# Antibody variants against the flagellar chaperone FliS

The target is FliS, a flagellar secretion chaperone from Negativicutes: MNANTTANAYKNQQIMTASPENLTLMLYNGAIRFVNESIKALELGDKEKSHSANLRAQDIVREFMCTLDMKIEMSKTWLALYDYIEHCLIQGNIKKDIQQLSEAKNMLTEMRDTWVEAMKLVRSNRAVAR

The starting binder is an antibody Fv: VH: EVQLVESGGGLVQPGGSLRLSCAASGFTFSLSAMNWVRQAPGKGLEWVGQIGNILLNYTTHYAESVKGRFTISRDDSKNSLYLQMNSLKTEDTAVYYCARFGSLPYSPYYWGQGTTVTVSS VL: DIVMTQTPLSLSVTPGQPASISCKSSQSLVDIFGFTRLNWVLQKPGQSPQRLIYEASYRDSGVPDRFSGSGSGTDFTLKISRVEAEDVGVYYCMQSEDLTTFGQGTKLEIK

Backbone model:
Amino acid sequence: MNANTTANAYKNQQIMTASPENLTLMLYNGAIRFVNESIKALELGDKEKSHSANLRAQDIVREFMCTLDMKIEMSKTWLALYDYIEHCLIQGNIKKDIQQLSEAKNMLTEMRDTWVEAMKLVRSNRAVAR
Amino acid sequence: EVQLVESGGGLVQPGGSLRLSCAASGFTFSLSAMNWVRQAPGKGLEWVGQIGNILLNYTTHYAESVKGRFTISRDDSKNSLYLQMNSLKTEDTAVYYCARFGSLPYSPYYWGQGTTVTVSS
Amino acid sequence: DIVMTQTPLSLSVTPGQPASISCKSSQSLVDIFGFTRLNWVLQKPGQSPQRLIYEASYRDSGVPDRFSGSGSGTDFTLKISRVEAEDVGVYYCMQSEDLTTFGQGTKLEIK
């Protein structure tokens, strides 16, 4: 009883104190973990678990697409790559194709790393623009 | 296997120009930020500059010592990074490395073997 | 620009003895994600640089456990518990919090 209640309380406190940048990083890492879980489930023959994990990854990718500021020209390129990732997740789920799921994972990893770099560059500009 | 292979080094007179190339393979070059680092003879490592990937709109940043004289560019279709060096000075004499540095702490770092640029009258 | 200052600039060590290298940054290397953006890089004679330590204290793959990093904020230390002949080279601290800057390097030699 106390172990599960304590773990849930700790998780909730971590979420409530995380910065917006850290929350987004957690979502990237969450999406990547769900794709990994989907792949692993397919390797073990568990199509239902694979499907469930895949849908959770799709939900996160759609959230990223919906939150883009389309007034920024660069966001068009980001949107196109998120759309491709979603395509890979959908097709990989329908076809139970580990290769397409792995492509989605690799792309998410690279986009996560790029987003981290973008936030660091923005932080530098904020310091200058004071 | 990851490879970064620099080329285009040589002897050039002060005030001259030189263009370095770096051929990349074994990783997703088009989604990596890329760096140039140099090392003058008997001296330490000096960061020269970086170029972002397409998602960063290829934004560039330069060390103050080279700003206005050096230009970093890339051709993702050829997996190639370039350094255009103009108005060269004797203090630009160095081994030039191309490098991929990760955006997260645990991301792998890759370094080329270097190409030598000598600026001498 | 973040300035990185290493001490000492040169070290001569009897094999089997410890070595310690200090690195100080002109400002905090803790990024907006909470990562400490300090690396230790070794350049052995005639070779390209290679990373030893990331995030101030984590050994990169294949790095012997006699290497340890510590510190936070602006003050960092690399220690080698027992120096071996293969440890010869130049050690750099390197920040990646705001662009990239290297320390001056510390040349390690065997007595």
């Amino acid at each position: 009883m106390n172990a599960n209640t304590t773990a849930n309380a700790y998780k909730n406190q971590q979420i409530m104190t995380a910065s917006p940048e850290n929350l987004t990083l957690m979502l990237y890492n969450g999406a990547i973990r769900f794709v990994n879980e989907s792949i692993k489930a397919l390797e073990l023959g568990d199509k239902e678990k694979s499907h469930s994990a895949n849908l959770r990854a799709q939900d996160i990718v759609r959230e990223f697409m919906c939150t883009l500021d389309m007034k920024i020209e660069m966001s068009k390129t980001w949107l196109a790559l998120y759309d491709y990732i979603e395509h890979c997740l959908i097709q990989g789920n329908i076809k139970k194709d580990i290769q397409q799921l792995s492509e989605a994972k690799n792309m998410l990893t690279e986009m996560r790393d790029t987003w981290v770099e973008a936030m660091k560059l923005v932080r530098s500009n904020r310091a200058v623009a004071r | 296997e990851v490879q970064l292979v620099e080329s285009g080094g040589g002897l050039v007179q002060p005030g001259g120009s030189l263009r370095l190339s770096c051929a990349a393979s074994g990783f997703t070059f088009s989604l990596s930020a890329m760096n140039w680092v140099r090392q003058a003879p008997g001296k330490g490592l000096e960061w020269v500059g970086q170029i972002g990937n397409i998602l960063l709109n290829y934004t560039t940043h330069y060390a103050e010592s080279v700003k206005g004289r050096f230009t970093i560019s890339r051709d993702d279709s050829k997996n190639s990074l370039y350094l255009q060096m103009n108005s060269l000075k004797t203090e630009d004499t160095a081994v030039y490395y191309c490098a991929r540095f990760g955006s997260l702490p645990y991301s792998p770092y890759y370094w080329g073997q270097g190409t030598t640029v000598t600026v001498s009258s | 620009d973040i300035v990185m200052t290493q001490t000492p600039l040169s070290l001569s060590v009897t094999p089997g003895q410890p070595a310690s290298i200090s690195c100080k940054s002109s400002q905090s290397l803790v990024d907006i994600f909470g990562f400490t953006r300090l690396n230790w890089v070794l350049q052995k004679p005639g070779q390209s640089p290679q990373r030893l330590i990331y995030e101030a204290s984590y050994r990169d793959s294949g790095v012997p456990d006699r290497f340890s990093g510590s510190g936070s904020g602006t003050d960092f230390t690399l220690k080698i518990s027992r120096v071996e002949a293969e440890d010869v080279g130049v050690y750099y601290c390197m920040q990646s919090e705001d662009l990239t800057t290297f320390g001056q390097g510390t040349k390690l030699e065997i007595k």

The site is mostly helical. One FliS helix presents Glu110, Arg112, Asp113, Glu117 and Lys120, flanked by hydrophobic patches around Leu25 and around Trp78 and Leu81.

Antibody residues are marked HC (heavy chain) or LC (light chain) and numbered sequentially along each chain; unmarked residues belong to FliS. All structures and binding outcomes are computed, with no experiments behind them. Each candidate is built from and compared with the reference, the best design so far.

## 1. HC S107H

HC Ser107, in CDR-H3, only grazes Asp113. Histidine here is predicted to leave binding about the same. It hydrogen-bonds to Arg112, but HC Ile54 loses contact with Thr77, which may offset the gain. The starting design remains the reference.

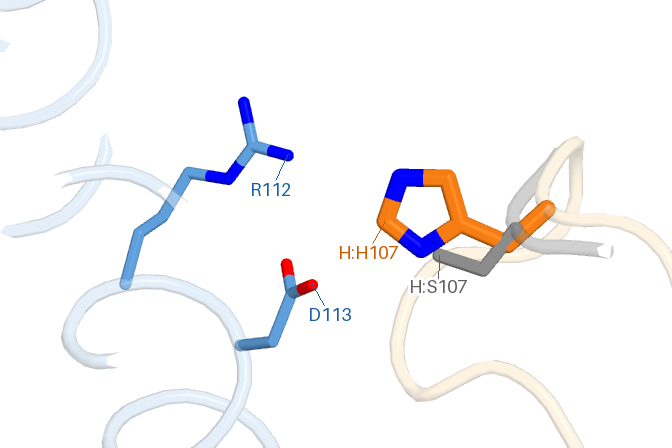
HC S107H beside Arg112 and Asp113, with the old side chain gray, the new one orange and target residues blue. In every panel, a dashed line is a polar contact in that particular model; the text counts only contacts that most of the models share.

## 2. HC L31K and LC F35Y

HC Leu31 in CDR-H1 rests against Met107 and Glu110, and LC Phe35 in CDR-L1 against Leu25. Predicted binding hardly changes, so the pair is set aside.

Both new residues retain those contacts, while the lysine reaches Leu81 and the tyrosine hydrogen-bonds to Asn29. Losses elsewhere, including the HC Leu55 backbone bond to Trp78, may balance the gains.

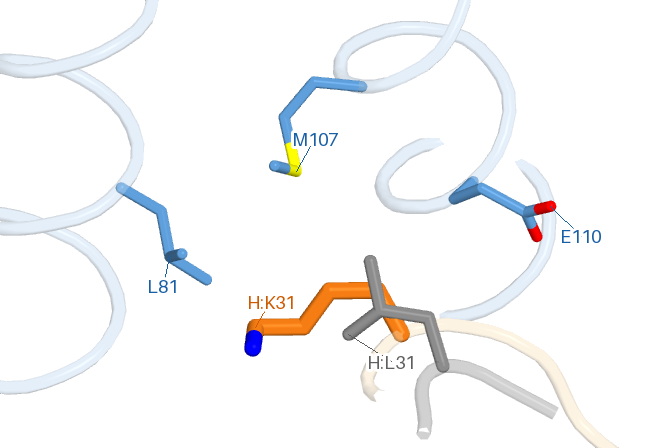
HC L31K with Leu81, Met107 and Glu110.

## 3. LC F33K

LC Phe33 in CDR-L1 nestles among Glu21, Asn22, Leu25, Trp115, Val116 and Met119. Lysine is predicted to diminish binding sharply, and the complex can no longer be modelled reliably. Despite the nearby Glu21, this patch is largely nonpolar, so it probably suits a ring much better than a charge that must shed water to enter.

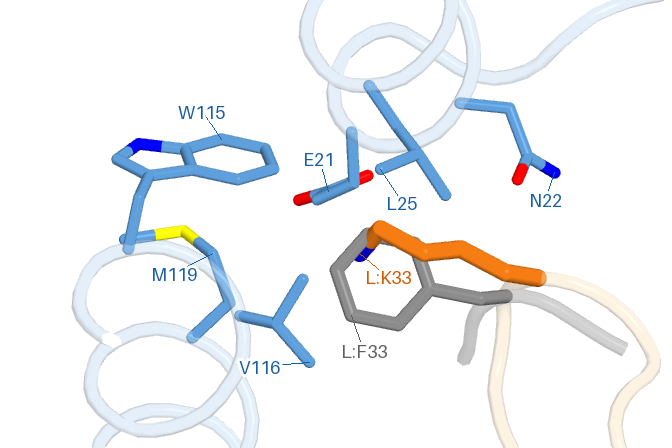
LC F33K laid onto the reference pose, with Glu21, Asn22, Leu25, Trp115, Val116 and Met119.

## 4. HC S103R/L104E

In CDR-H3, HC Ser103 hydrogen-bonds to the Asp113 backbone and touches Val116 and Glu117, while HC Leu104 lies against Arg112 and Val116. Binding is predicted to stay level, and the reference stands.

The arginine forms a salt bridge with Glu117 and the glutamate contacts Arg112, but neither reaches Val116. Matching charges seems only to repay the lost packing and hydrogen bond.

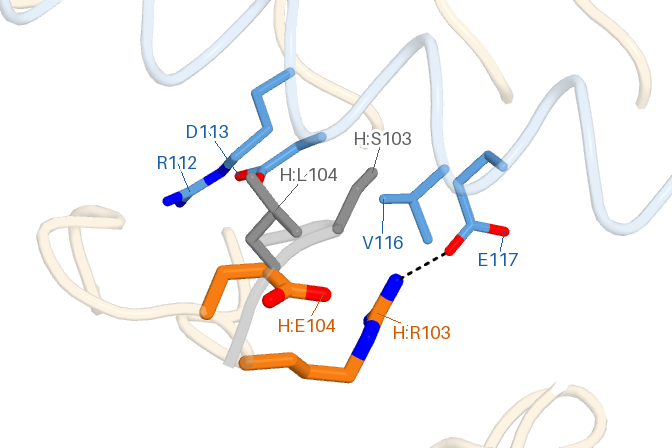
HC S103R/L104E with Arg112, Asp113, Val116 and Glu117, the old binder laid onto the new pose.

## 5. HC N53Y/I54Y/S103F/L104W

In CDR-H2, HC Asn53 hydrogen-bonds to Thr114 and HC Ile54 touches Thr77. HC Ser103 and HC Leu104 sit along the charged helix. Making all four aromatic is predicted to diminish binding severely. No dependable pose emerges; crowding is plausible, but no single mutation can be blamed.

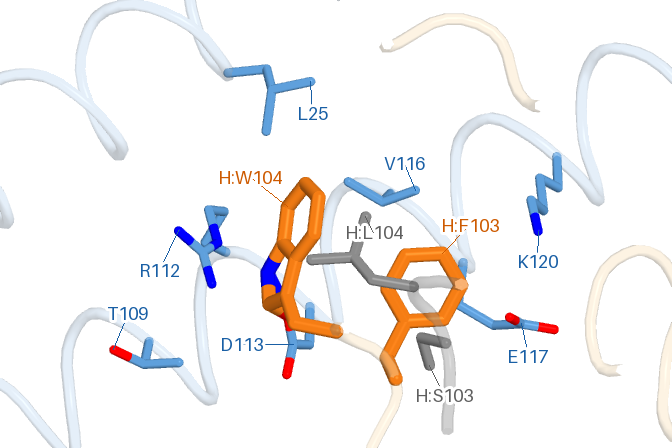
HC S103F/L104W with Leu25, Thr109, Arg112, Asp113, Val116, Glu117 and Lys120.

## 6. LC E97V

LC Glu97 in CDR-L3 makes only glancing contact with Lys120. Valine is predicted to boost binding, and this candidate becomes the reference.

The valine is just as peripheral, so local contacts don't explain the result. The interface may settle differently: HC Leu31 reaches Leu81, HC Ser32 hydrogen-bonds to Glu110 and the HC Pro105 backbone to Arg112. However, those contacts also appear in candidate 4 without a net benefit.

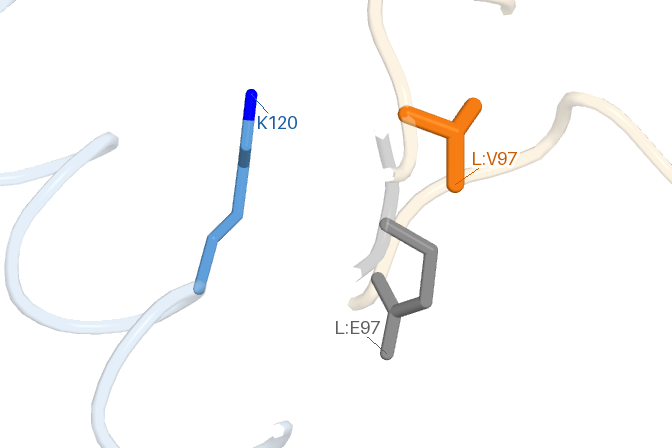
LC E97V beside Lys120.

## 7. HC Q50G/Y106W

HC Gln50 in CDR-H2 hydrogen-bonds to Glu117. HC Tyr106 in CDR-H3 lies against FliS Ile32 and Lys105 and hydrogen-bonds to Asn36. The pair is predicted to diminish binding greatly.

Glycine makes no lasting contact, and tryptophan merely brushes Arg112. Losing either polar anchor could be responsible.

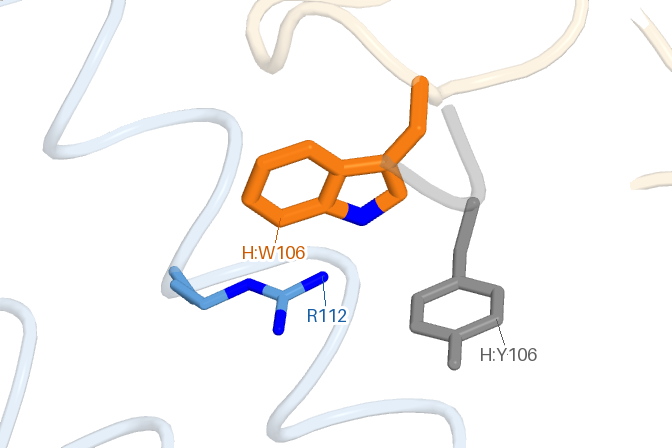
HC Y106W near Arg112, the old binder laid onto the new pose.

## 8. LC I32Y/F35Y

In CDR-L1, LC Ile32 contacts Met119 and Arg123, and LC Phe35 contacts Leu25. The two tyrosines are predicted to boost binding, and both join the reference.

LC Tyr32 stays against Arg123 and hydrogen-bonds to Ser19, while LC Tyr35 stays against Leu25 and hydrogen-bonds to Asn29. Their hydroxyls probably suit the polar rim of this hydrophobic patch. Neither is tested alone, and LC F35Y brings no net gain in candidate 2.

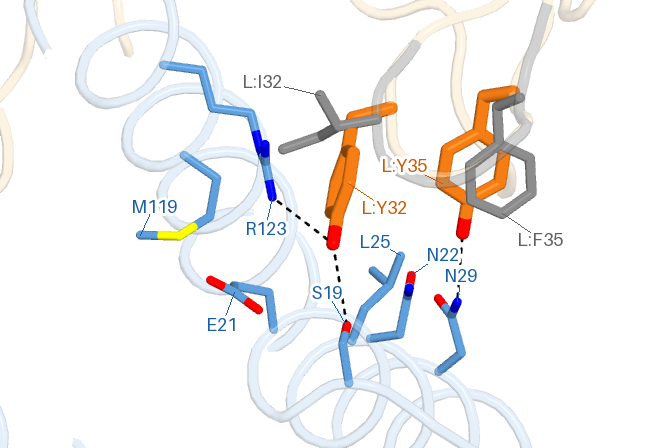
LC I32Y/F35Y with Ser19, Glu21, Asn22, Leu25, Asn29, Met119 and Arg123.

## 9. HC P108E and LC V97L

HC Pro108 in CDR-H3 skims Thr109, Glu110 and Asp113, and LC Val97 skims Lys120. These mutations are predicted to diminish binding and are dropped.

The glutamate finds no stable partner, and the leucine stays marginal. Replacing a loop-stiffening proline with an acid near acidic target residues is a likely cost, although the mutations aren't separated.

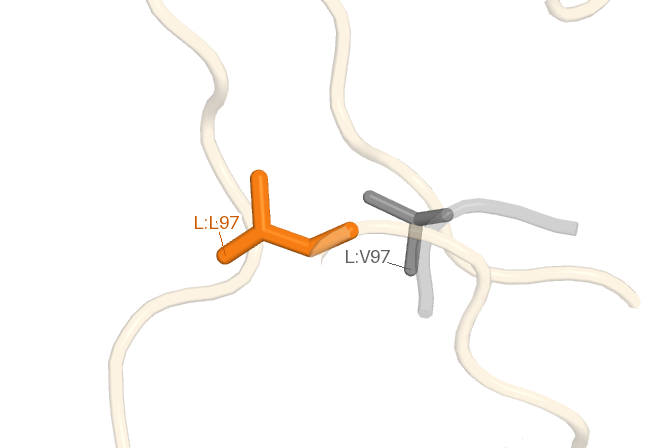
LC V97L, with no target residue close enough to draw.

## 10. HC T28I/N53K/S107W and LC Y32D

HC Thr28 in CDR-H1 lightly touches Met107. The others make hydrogen bonds: HC Asn53 to Thr114, HC Ser107 to Arg112 and Asp113, and LC Tyr32 to Ser19. This set is predicted to diminish binding drastically. Without a trustworthy pose, disrupted hydrogen bonds and the tryptophan's bulk are only suspected causes.

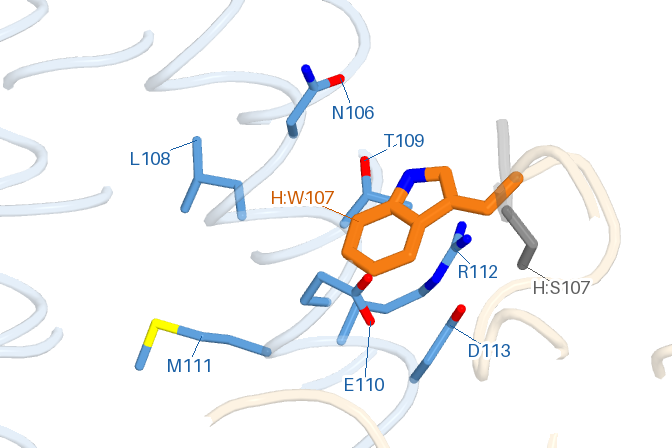
HC S107W laid onto the reference pose, with Asn106 and Leu108 through Asp113.

## 11. HC I54K

In the current reference, HC Ile54 just reaches Met74. Lysine is predicted to diminish binding steeply.

It only grazes Met74 and Leu81, but the pose shifts, breaking the HC Arg100 salt bridge to Asp113 and the HC Ser32 bond to Glu110. In this background, the cost seems to come from disturbed contacts elsewhere.

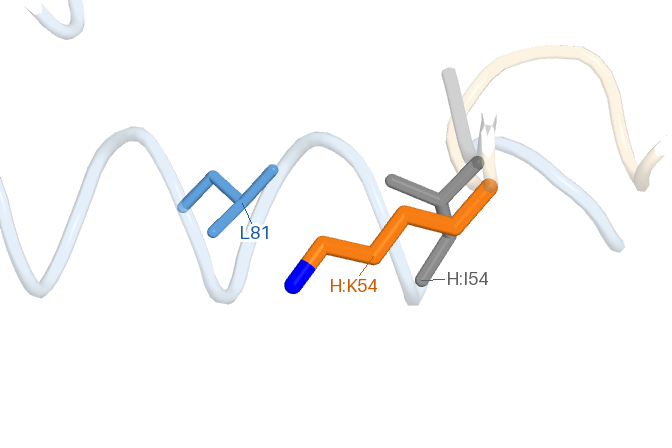
HC I54K near Leu81, the old binder laid onto the new pose.

## 12. HC A33Q/I54K and LC R37L/S57A

HC Ala33 in CDR-H1 and LC Ser57 in CDR-L2 have no persistent target contact. HC Ile54 brushes Met74, and LC Arg37 in CDR-L1 brushes Val116. The combination is predicted to boost binding, and all four mutations enter the reference.

HC Gln33 hydrogen-bonds to the Asp113 backbone and lies against Glu117. LC Leu37 rests on Lys120, plausibly relieving repulsion between positive charges. HC Lys54 now touches Thr77, while LC Ala57 stays off the target. Since HC I54K fares badly alone, its companions probably accommodate or outweigh it, though their shares are unknown.

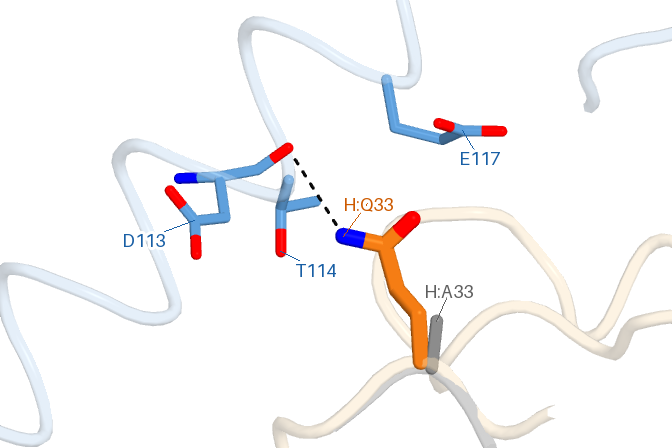
HC A33Q with Asp113, Thr114 and Glu117.

## 13. LC V97E

This mutation restores the starting glutamate where LC Val97 grazes Lys120. Predicted binding is essentially unchanged, and valine stays. The glutamate also only grazes Lys120, so the benefit in candidate 6 apparently depends on the surrounding sequence.

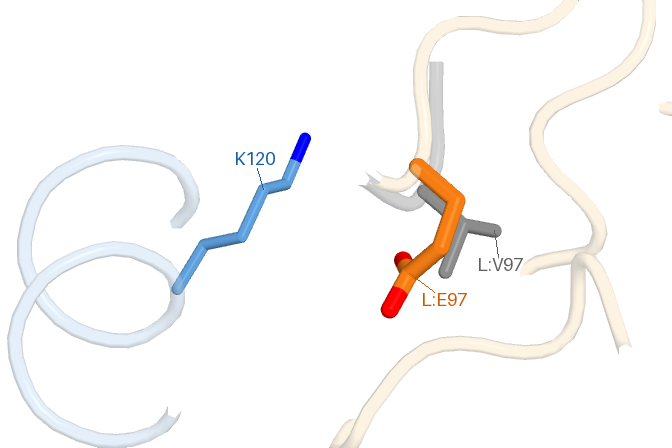
LC V97E beside Lys120.

## 14. HC L56Y

HC Leu56 in CDR-H2 fits against Thr114, Glu117 and Ala118. Tyrosine is predicted to diminish binding by a wide margin. It keeps Thr114 but trades Glu117 and Ala118 for Leu121, suggesting that the ring is too large for the space over the small alanine.

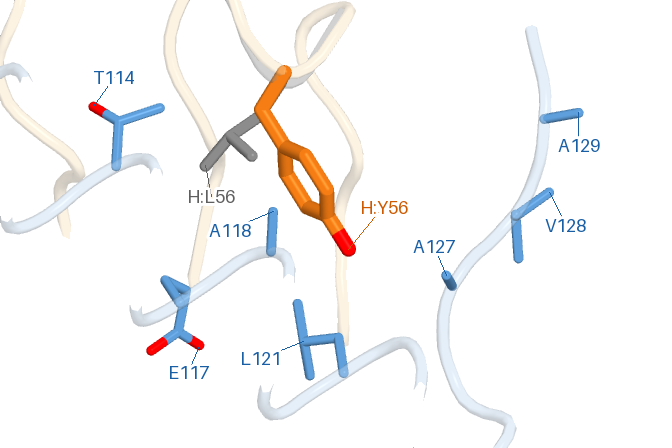
HC L56Y with Thr114, Glu117, Ala118, Leu121 and Ala127 through Ala129.

## 15. HC L55F/N57L/R100H and LC V97Y

In CDR-H2, HC Leu55 covers Met74, Thr77, Trp78, Leu81 and Thr114, and HC Asn57 touches Ala129. HC Arg100 in CDR-H3 forms salt bridges with Glu110 and Asp113, and LC Val97 skims Lys120. Binding is predicted to hold steady, leaving the reference in place.

The phenylalanine covers most of the same patch, and the new leucine brushes Met74. Histidine hydrogen-bonds to Glu110, and the tyrosine backbone to Lys120. These bonds may make up for the missing salt bridges.

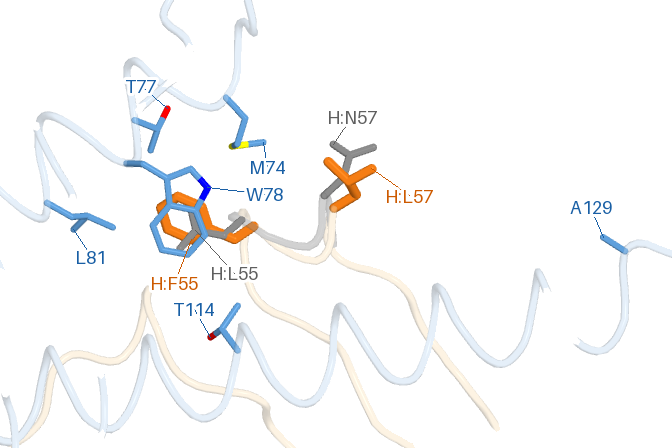
HC L55F/N57L with Met74, Thr77, Trp78, Leu81, Thr114 and Ala129.

## 16. HC L31I and LC L99G

HC Leu31 contacts Leu81, Met107 and Glu110, while LC Leu99 in CDR-L3 leans on Arg126. Predicted binding is much the same, and neither mutation is kept.

Isoleucine preserves the leucine's contacts, whereas glycine gives up Arg126. That contact with the target's tail may contribute little, or be offset by small gains elsewhere.

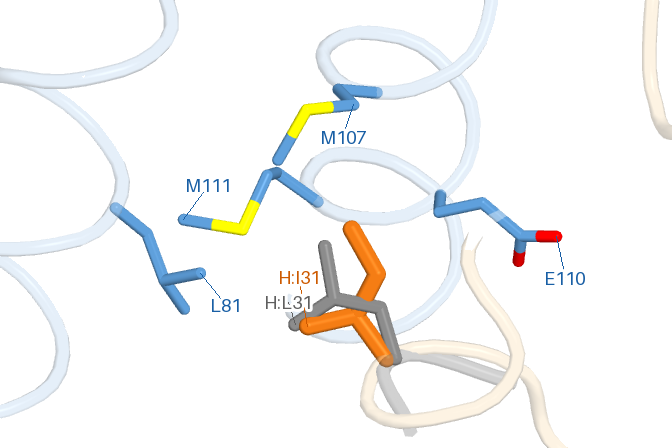
HC L31I with Leu81, Met107, Glu110 and Met111.

## 17. HC K54L/L55V/P105V and LC D98K

HC Lys54 touches Thr77, HC Leu55 covers the Trp78 patch, and the HC Pro105 backbone hydrogen-bonds to Arg112. LC Asp98 in CDR-L3 forms a salt bridge with Arg126. Together the mutations are predicted to diminish binding.

HC Val105 keeps the backbone bond, but HC Leu54 only grazes Met74, HC Val55 retains just Trp78 and Thr114, and LC Lys98 loses the salt bridge. Thinner packing and the charge reversal may both contribute.

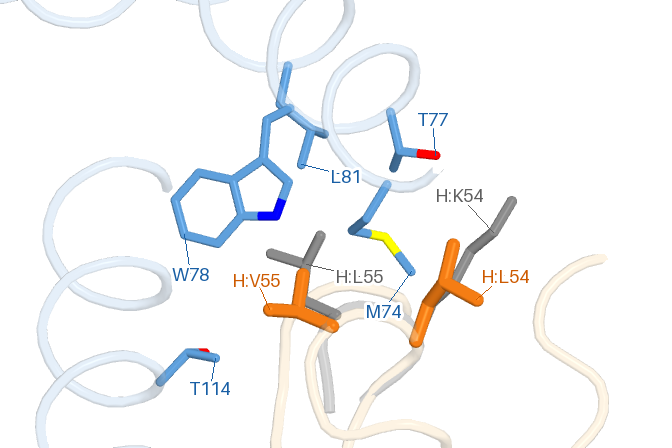
HC K54L/L55V with Met74, Thr77, Trp78, Leu81 and Thr114.

## What FliS wants from a binder

Candidate 12 is the best overall, carrying HC A33Q/I54K and LC I32Y/F35Y/R37L/S57A/E97V. Its interface is modelled with confidence, and these mutations together are predicted to boost binding greatly over the start.

Its sequence is: VH: EVQLVESGGGLVQPGGSLRLSCAASGFTFSLSQMNWVRQAPGKGLEWVGQIGNKLLNYTTHYAESVKGRFTISRDDSKNSLYLQMNSLKTEDTAVYYCARFGSLPYSPYYWGQGTTVTVSS VL: DIVMTQTPLSLSVTPGQPASISCKSSQSLVDYFGYTLLNWVLQKPGQSPQRLIYEAAYRDSGVPDRFSGSGSGTDFTLKISRVEAEDVGVYYCMQSVDLTTFGQGTKLEIK

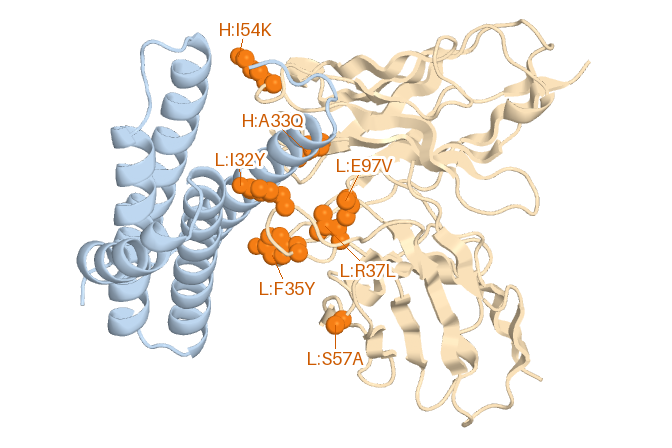
The final complex, with FliS pale blue, the binder pale orange and side chains that differ from the start as orange spheres.

The predictions favor well-sized nonpolar side chains on either side of the charged helix. The clearest cases are the ring of LC Phe33 among Leu25, Val116 and Met119, and the smaller HC Leu56 over Ala118. Leucine or phenylalanine at HC 55 appears to suit the Trp78 patch, with leucine or isoleucine nearby at HC 31.

Along the helix, they favor polar partners: HC Gln33, HC Gln50, HC Asn53, HC Arg100 and HC Ser107 engage the stretch from Glu110 to Glu117. At the edges, the preferred design uses LC Tyr32, LC Tyr35 and HC Tyr106 to combine packing with hydrogen bonds, sets neutral LC Leu37 against Lys120, and pairs LC Asp98 with Arg126.

They disfavor lysine in the Leu25 patch, tyrosine at HC 56 and several bulky aromatics added at once. Extra hydrogen bonds or salt bridges need not help when other contacts are lost, and peripheral positions such as HC 54 and LC 97 are best judged afresh in each background.